# Nanobody mutants against a polymer-forming cytoskeletal protein from Methanomicrobia

Target sequence: MTDIYIDGDVALNHGSAGLGSSEEPGSIQINGDLELWNGARNIYGDVYVAGNFSLKDARIHGNVYVDGNLTLGWTPWIADDAHIYYTGNISKPDNYNAGILAKCIHQETVPEVEMPDQEIPSTKSADWYAARGYDPSGDLTSNMKVFADSYSSTSWRETATNVTIIASTGDITITGMGGTGVTGVFFAPNGKVTFSGQFLEGVVIARDGFFVTSGGTAVTFRNIEEYISDPDDYPF

Starting nanobody, numbered sequentially along the chain: QLQLVESGGGLVQAGGSMRLSCAASGSLANYDVGWHRQAPGKQRELVAAISRGMTLYDDSVKGRFTISRDNTKNTVYLQMNSLKVEDTAVYYCARPRSYDTDLQYWGQGTQVTVSS

A model of the two together, with the target as the first chain:
């Protein structure tokens, strides 16, 4: 249904941020390493990992295809009809759970990650953003459009929906949200995206990865056309 | 150095119940803790584990055993119901030293014997 594409490493080591949608699961394509370590979370849909996969505190509802090494902690949950296929080595605690191991199957090859044909795109020109109403800064609020070197919001804000935030050279940092969240487009072609709050929903493109640093956070990836209907207006 | 002390083992008839405790000399709050068992002639195996938000149970004990913890007492419990003769084993608790799950602190173990 809805596919998720992440070009880079993903580490969800704190909090409970999930991936995918229980209602309309699609595939999750990660062109890098995936780490799901501390913090219980649900992963819905089939997952494709071009690098290494580390799994502890997650509920895996679909198949996982790892073109790399598999590392297991003590407490993963894998659905009865789901398997993890991996091409590299497996690392796990001694005396490990046999039921989990039976679901982890070594194969010589796995289906490749299917990224869009493009590399991480470059930003548009500054004039392009100015012509479309992007501001060089601003406090986090609904419907904002920001084009800047980097973006930081670390004070509490009300839920901000339909934002478009472009960090041309640096990072996007949205923390301090607490029980509120964000929806929209987050593009950091030369940096990372860091989030702390109740939820983040939308498009995340980051060269240096996507990090969730709070507990109880839900993450839902969406297609860009859900936020920007005219492809000529895509901010990348 | 962390000390782990298991207690609560003993003799019980099949179908009975028993609660094991693993008391720690330091905090367990941010650590995974596992109950393992070693039956005669068998290798030690992970029976149940608890992290900050997940639990895991071996298929042989699902629905019968419950792992829980009380962080104010630095104690992890294993409630064992509907016990079977094949549950007879020395039960050990373990906690990783830190991030590395291959290096662990172990208790001395407590014997559970289930008679028919």

Every structure and binding outcome described here is computed, not measured.

## Alanine 94 to tyrosine

Q: The binder's Ala94, in CDR3, grazes target Trp74. Does tyrosine here strengthen its hold?

A: No, predicted binding gets far weaker. The mutant cannot be placed reliably on the target, perhaps because a large ring does not fit beside Trp74.

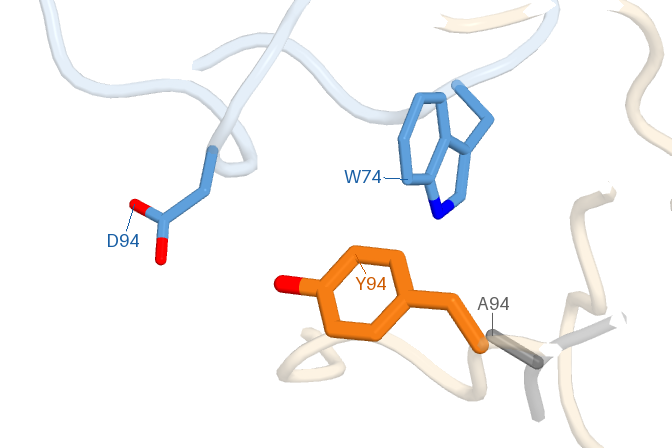
Alanine 94 to tyrosine near target Trp74 and Asp94, with the old side chain gray, the new one orange and target residues blue. In every panel, a dashed line is a polar contact in that particular model; the discussion ignores those that don't recur across predictions.

## Glycine 53 to glutamate

Q: Gly53, in CDR2, makes slight contact with target Ala40. What verdict would you give glutamate?

A: Favourable; predicted binding rises sharply, and this mutant becomes the current lead. Glu53 rests against target Gly39 and hydrogen-bonds to the Ala40 backbone, probably anchoring that loop. Binder Leu46 also gains contacts with target Tyr96 and Asn97.

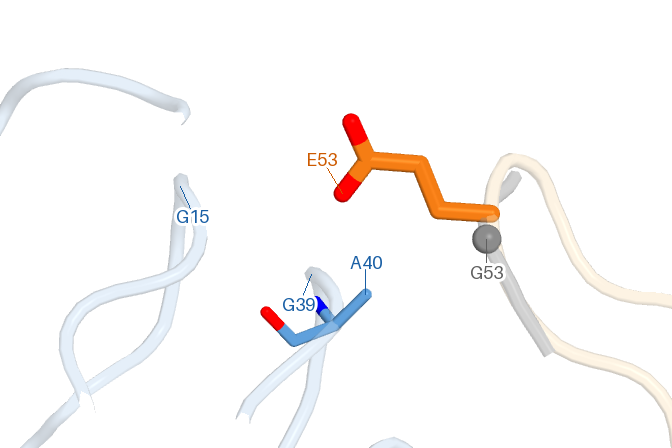
Glycine 53 to glutamate, with target Gly15, Gly39 and Ala40.

## Aspartate 102 to arginine

Q: Asp102, in CDR3, brushes target Ser91 and Lys92. Say what arginine does to the interaction.

A: Nothing notable; the modelled interaction holds, and the lead is unchanged. Arg102 only skims target Ser91 through Asp94, while binder Leu46 loses its contact with Tyr96. Reversing this peripheral charge seems to matter little.

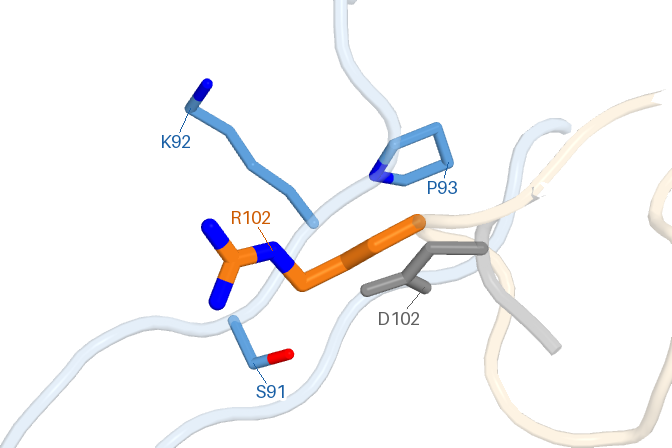
Aspartate 102 to arginine, with target Ser91, Lys92 and Pro93.

## Valine 33 to arginine

Q: Val33, in CDR1, scarcely reaches target Trp74. Does arginine improve the binder's grip?

A: No, predicted binding stays roughly where it was, and valine is kept. Arg33 is just as marginal. Elsewhere, binder Arg97 and Gln104 gain polar contacts with target Asp94, and Trp74 packs against binder Ala94 instead of Gln104, apparently without net benefit.

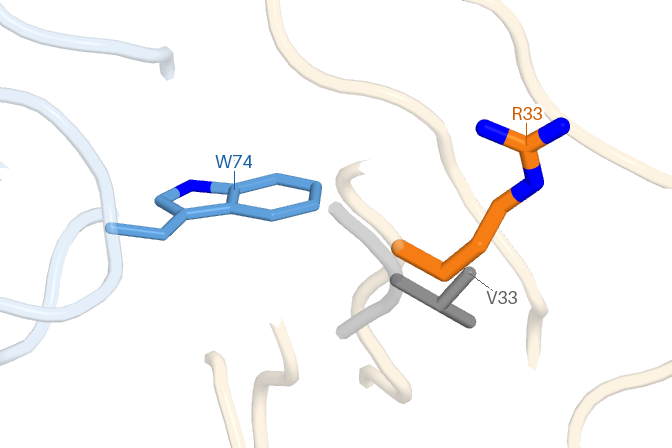
Valine 33 to arginine, with target Trp74.

## Valine 33 to tryptophan

Q: How would you judge tryptophan in place of the same Val33, at the edge of target Trp74?

A: Neutral; computed binding is flat, and the lead stands. Binder Gln104 gains a hydrogen bond to the target's Asp94 backbone, but the new ring hardly meets Trp74, which may be why its bulk adds nothing.

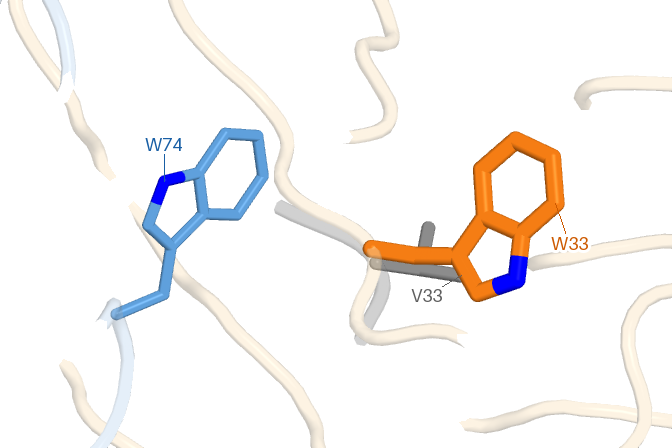
Valine 33 to tryptophan, with target Trp74.

## Alanine 94 to methionine

Q: Binder Ala94 lies just within reach of target Trp74. What does methionine do to the interaction?

A: It greatly loosens the predicted interaction. Met94 gains no real packing, the binder shifts, and its Leu46 loses contacts with target Tyr96 and Asn97. Together with the tyrosine result, this suggests room for only a small side chain.

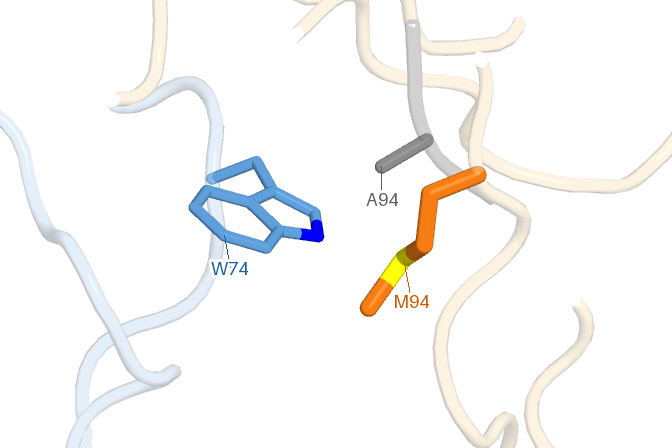
Alanine 94 to methionine, with target Trp74.

## Proline 96 to valine

Q: Pro96, in CDR3, sits against target Trp74. Does valine strengthen the hold?

A: No, binding is predicted to be much weaker, and no dependable binding arrangement emerges. Proline stacks well on aromatic rings and restrains the backbone, so valine may sacrifice both fit and loop shape.

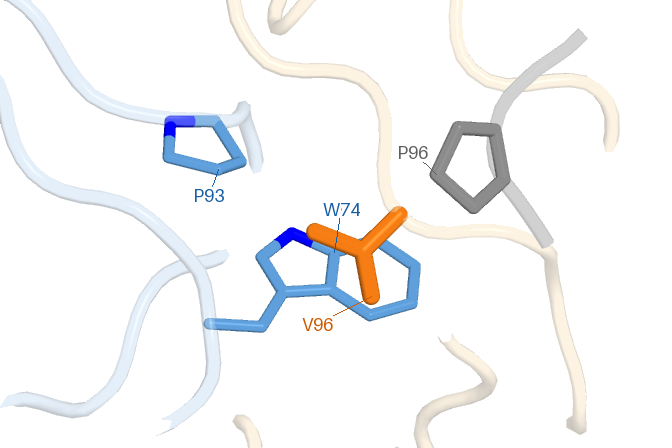
Proline 96 to valine, overlaid on the lead's pose, with target Trp74 and Pro93.

## Aspartate 58 to arginine

Q: Asp58, in CDR2, hydrogen-bonds to target Asn97. What is your verdict on arginine?

A: Unfavourable; expected binding falls steeply, and the binder's position becomes uncertain. A long, positive side chain probably cannot stand in for a short hydrogen-bond acceptor.

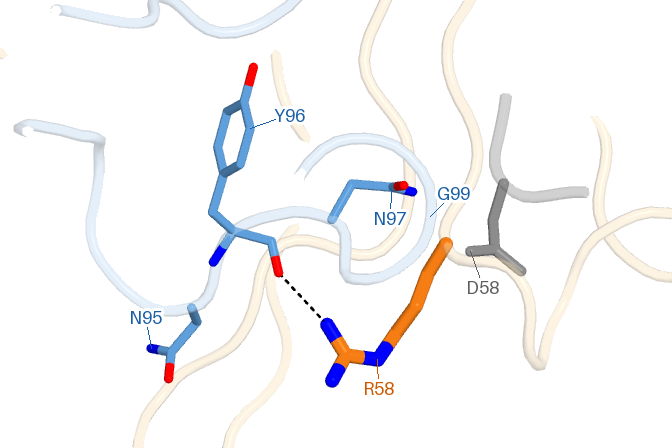
Aspartate 58 to arginine, with target Asn95, Tyr96, Asn97 and Gly99.

## Valine 33 to leucine

Q: Binder Val33 has only glancing contact with target Trp74. Say what leucine does to the interaction.

A: It severely loosens the modelled interaction, leaving no trustworthy placement. The contacts do not explain this, and neither does size alone, since arginine and tryptophan are tolerated.

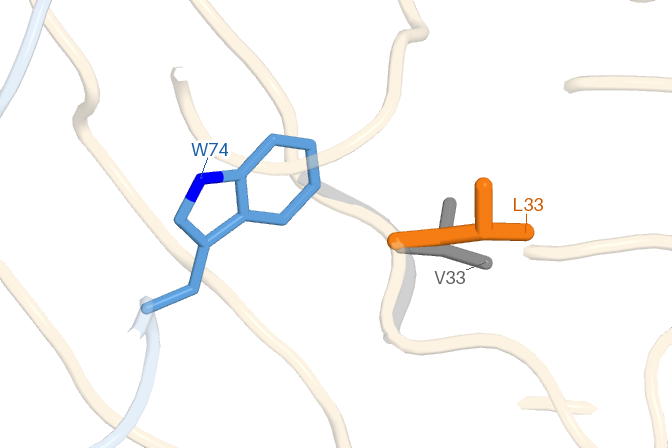
Valine 33 to leucine, overlaid on the lead's pose, with target Trp74.

## Methionine 54 to leucine

Q: Met54, in CDR2, nestles among target Ala40, Asp57, Ala58 and Arg59. Does leucine hold them more firmly?

A: No, predicted binding gets far weaker, with no convincing complex. Both residues are hydrophobic, so shape is the likely issue: slender, flexible methionine may fit where branched leucine cannot.

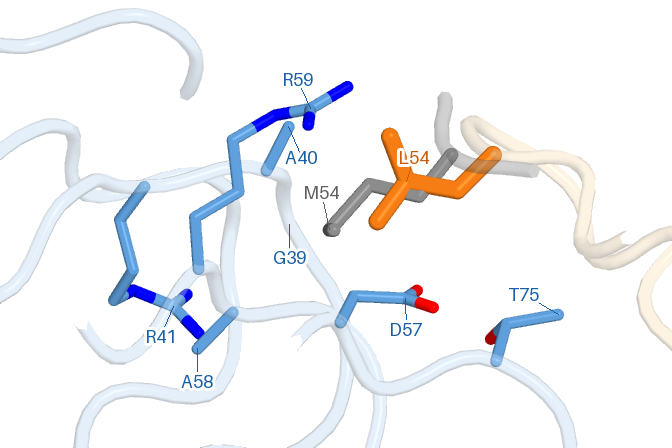
Methionine 54 to leucine, with target residues including Ala40, Asp57, Ala58 and Arg59.

## Glutamine 104 to methionine

Q: Gln104, in CDR3, leans on target Trp74. What verdict does methionine earn?

A: Unfavourable; computed binding goes down. Met104 still meets Trp74, but binder Leu46 loses contacts with target Tyr96 and Asn97. Glutamine's polar tip may help seat the binder along that loop.

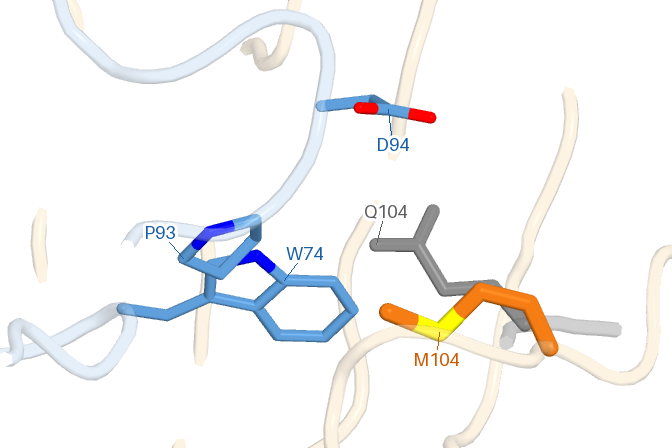
Glutamine 104 to methionine, with target Trp74, Pro93 and Asp94.

## Aspartate 102 to glycine

Q: Binder Asp102 lightly touches target Ser91 and Lys92. What does glycine do to the interaction?

A: It tightens the predicted interaction, and the mutation joins Glu53 in the current lead. Gly102 only grazes target Asp94, but binder Tyr99 now packs against target Trp37 and Lys56, and Glu53 hydrogen-bonds to the target's Gly39 backbone. Binder Leu46 loses its Tyr96 contact. Since arginine brings no gain here, glycine's flexibility is a likelier cause than removal of the negative charge.

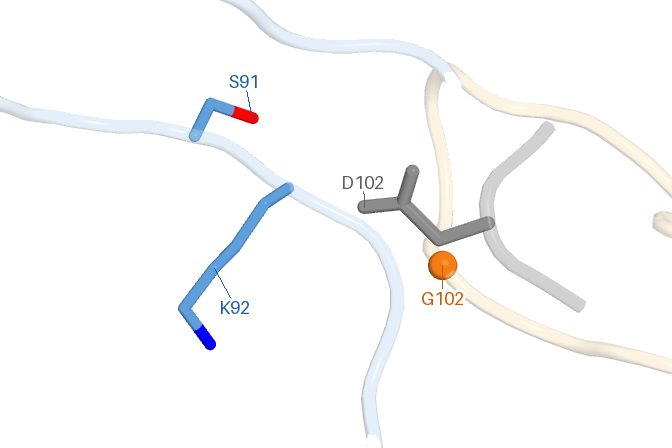
Aspartate 102 to glycine, with target Ser91 and Lys92.

## Leucine 56 to phenylalanine

Q: Leu56, in CDR2, lies against target Thr75, Asn97 and Ile100. Does phenylalanine strengthen the hold?

A: Yes, it strengthens predicted binding and is carried into the current lead. Phe56 meets the same residues, perhaps covering them more fully. In the binder's framework, His36 gains packing and a hydrogen bond with target Asn95, and Glu45 meets target Asn97.

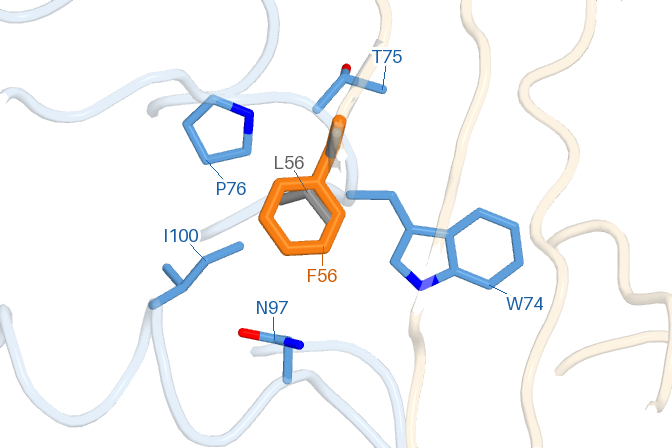
Leucine 56 to phenylalanine, with target residues including Thr75, Asn97 and Ile100.

## Aspartate 58 to methionine

Q: Binder Asp58 still hydrogen-bonds to target Asn97 in the current lead. How would you rate methionine?

A: Unfavourable; modelled binding declines. Met58 merely brushes Asn97, and the new His36 and Glu45 contacts disappear. Aspartate's hydrogen bond probably helps hold this target loop against the framework.

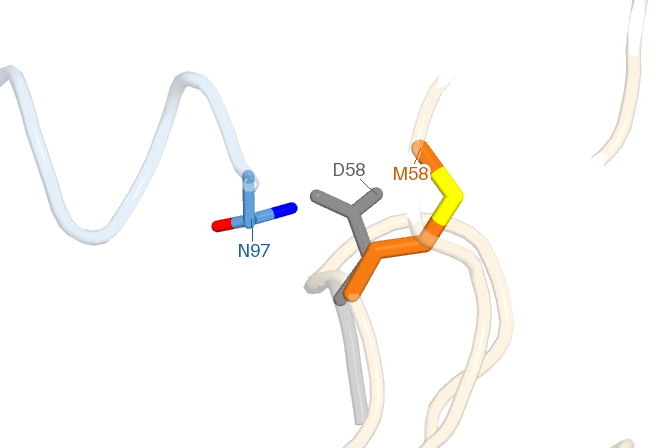
Aspartate 58 to methionine, with target Asn97.

## Serine 51 to tyrosine

Q: Ser51, in CDR2, hydrogen-bonds to target Asp57 and rests against target Thr75. Say what tyrosine does to the interaction.

A: It loosens the predicted interaction drastically, and the mutant has no reliable position on the target. Tyrosine also carries a hydroxyl, but its bulky ring probably crowds the site and puts that group out of line with Asp57.

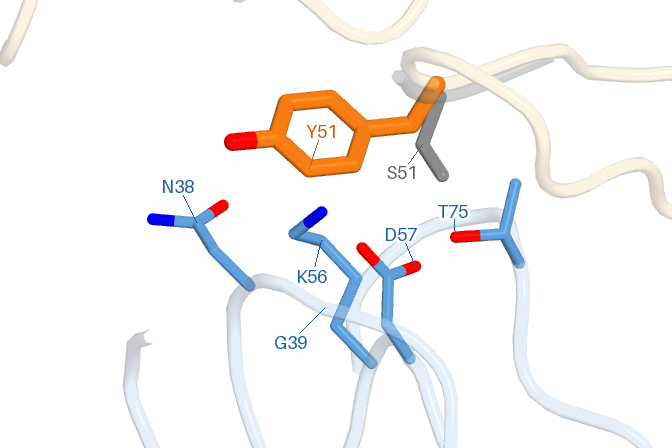
Serine 51 to tyrosine, overlaid on the lead's pose, with target residues including Lys56, Asp57 and Thr75.

## Aspartate 58 to lysine

Q: Binder Asp58 is a hydrogen-bond partner of target Asn97. Does lysine in its place strengthen the hold?

A: No, predicted binding gets far weaker. Lys58 hardly reaches Asn97, and binder His36 and Glu45 lose their contacts with target Asn95 and Asn97. Both lysine and arginine cost more than methionine, suggesting that positive charge adds a penalty beyond the missing bond.

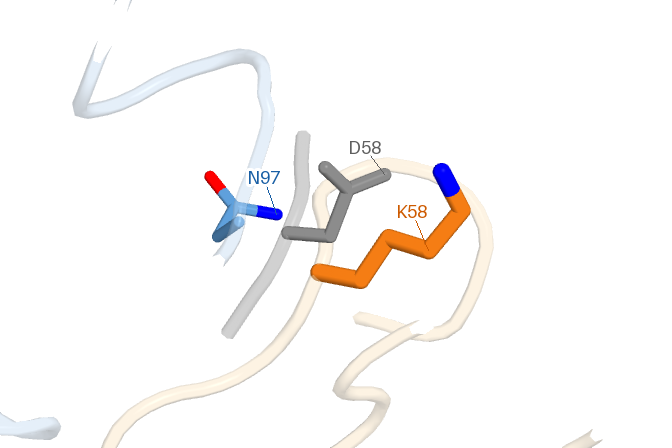
Aspartate 58 to lysine, with target Asn97.

## The final lead and what this target wants

The highest-ranked mutant combines glycine 53 to glutamate, leucine 56 to phenylalanine and aspartate 102 to glycine. It is predicted to bind far better than the starting nanobody, and its interface is modelled with confidence.

Final sequence: QLQLVESGGGLVQAGGSMRLSCAASGSLANYDVGWHRQAPGKQRELVAAISREMTFYDDSVKGRFTISRDNTKNTVYLQMNSLKVEDTAVYYCARPRSYDTGLQYWGQGTQVTVSS

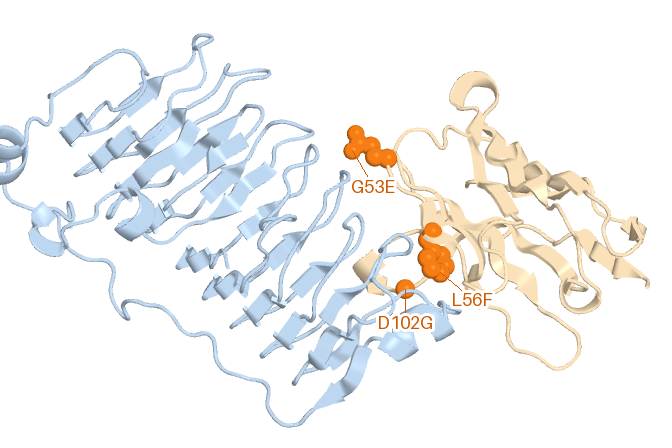
The whole final complex, with the target pale blue, the binder pale orange and the side chains that differ from the start as orange spheres.

The predictions favour a binder that closely surrounds target Trp74, here with His36, Leu46, Ala49, Ala94, Pro96 and Gln104. Within that pocket they prefer a small residue at 94, proline at 96 and polar glutamine over methionine at 104. Nearby, flexible glycine at 102 may help binder Tyr99 settle against target Trp37 and Lys56, the lysine that also forms a salt bridge with binder Asp32.

In CDR2, the models favour small serine at 51 to bond with target Asp57, glutamate at 53 to reach the backbone of target Ala40, and unbranched methionine at 54. They also prefer aromatic phenylalanine at 56 and hydrogen-bonding aspartate at 58, both meeting target Asn97, while the framework lies along target Asn95 through Ala98.

The changes to avoid, by these predictions, are bulk at binder positions 51 and 94, branching at 54, positive charge at 58 and loss of the proline at 96. None of the mutations tried at position 33 improves predicted binding, and leucine there is strongly disfavoured.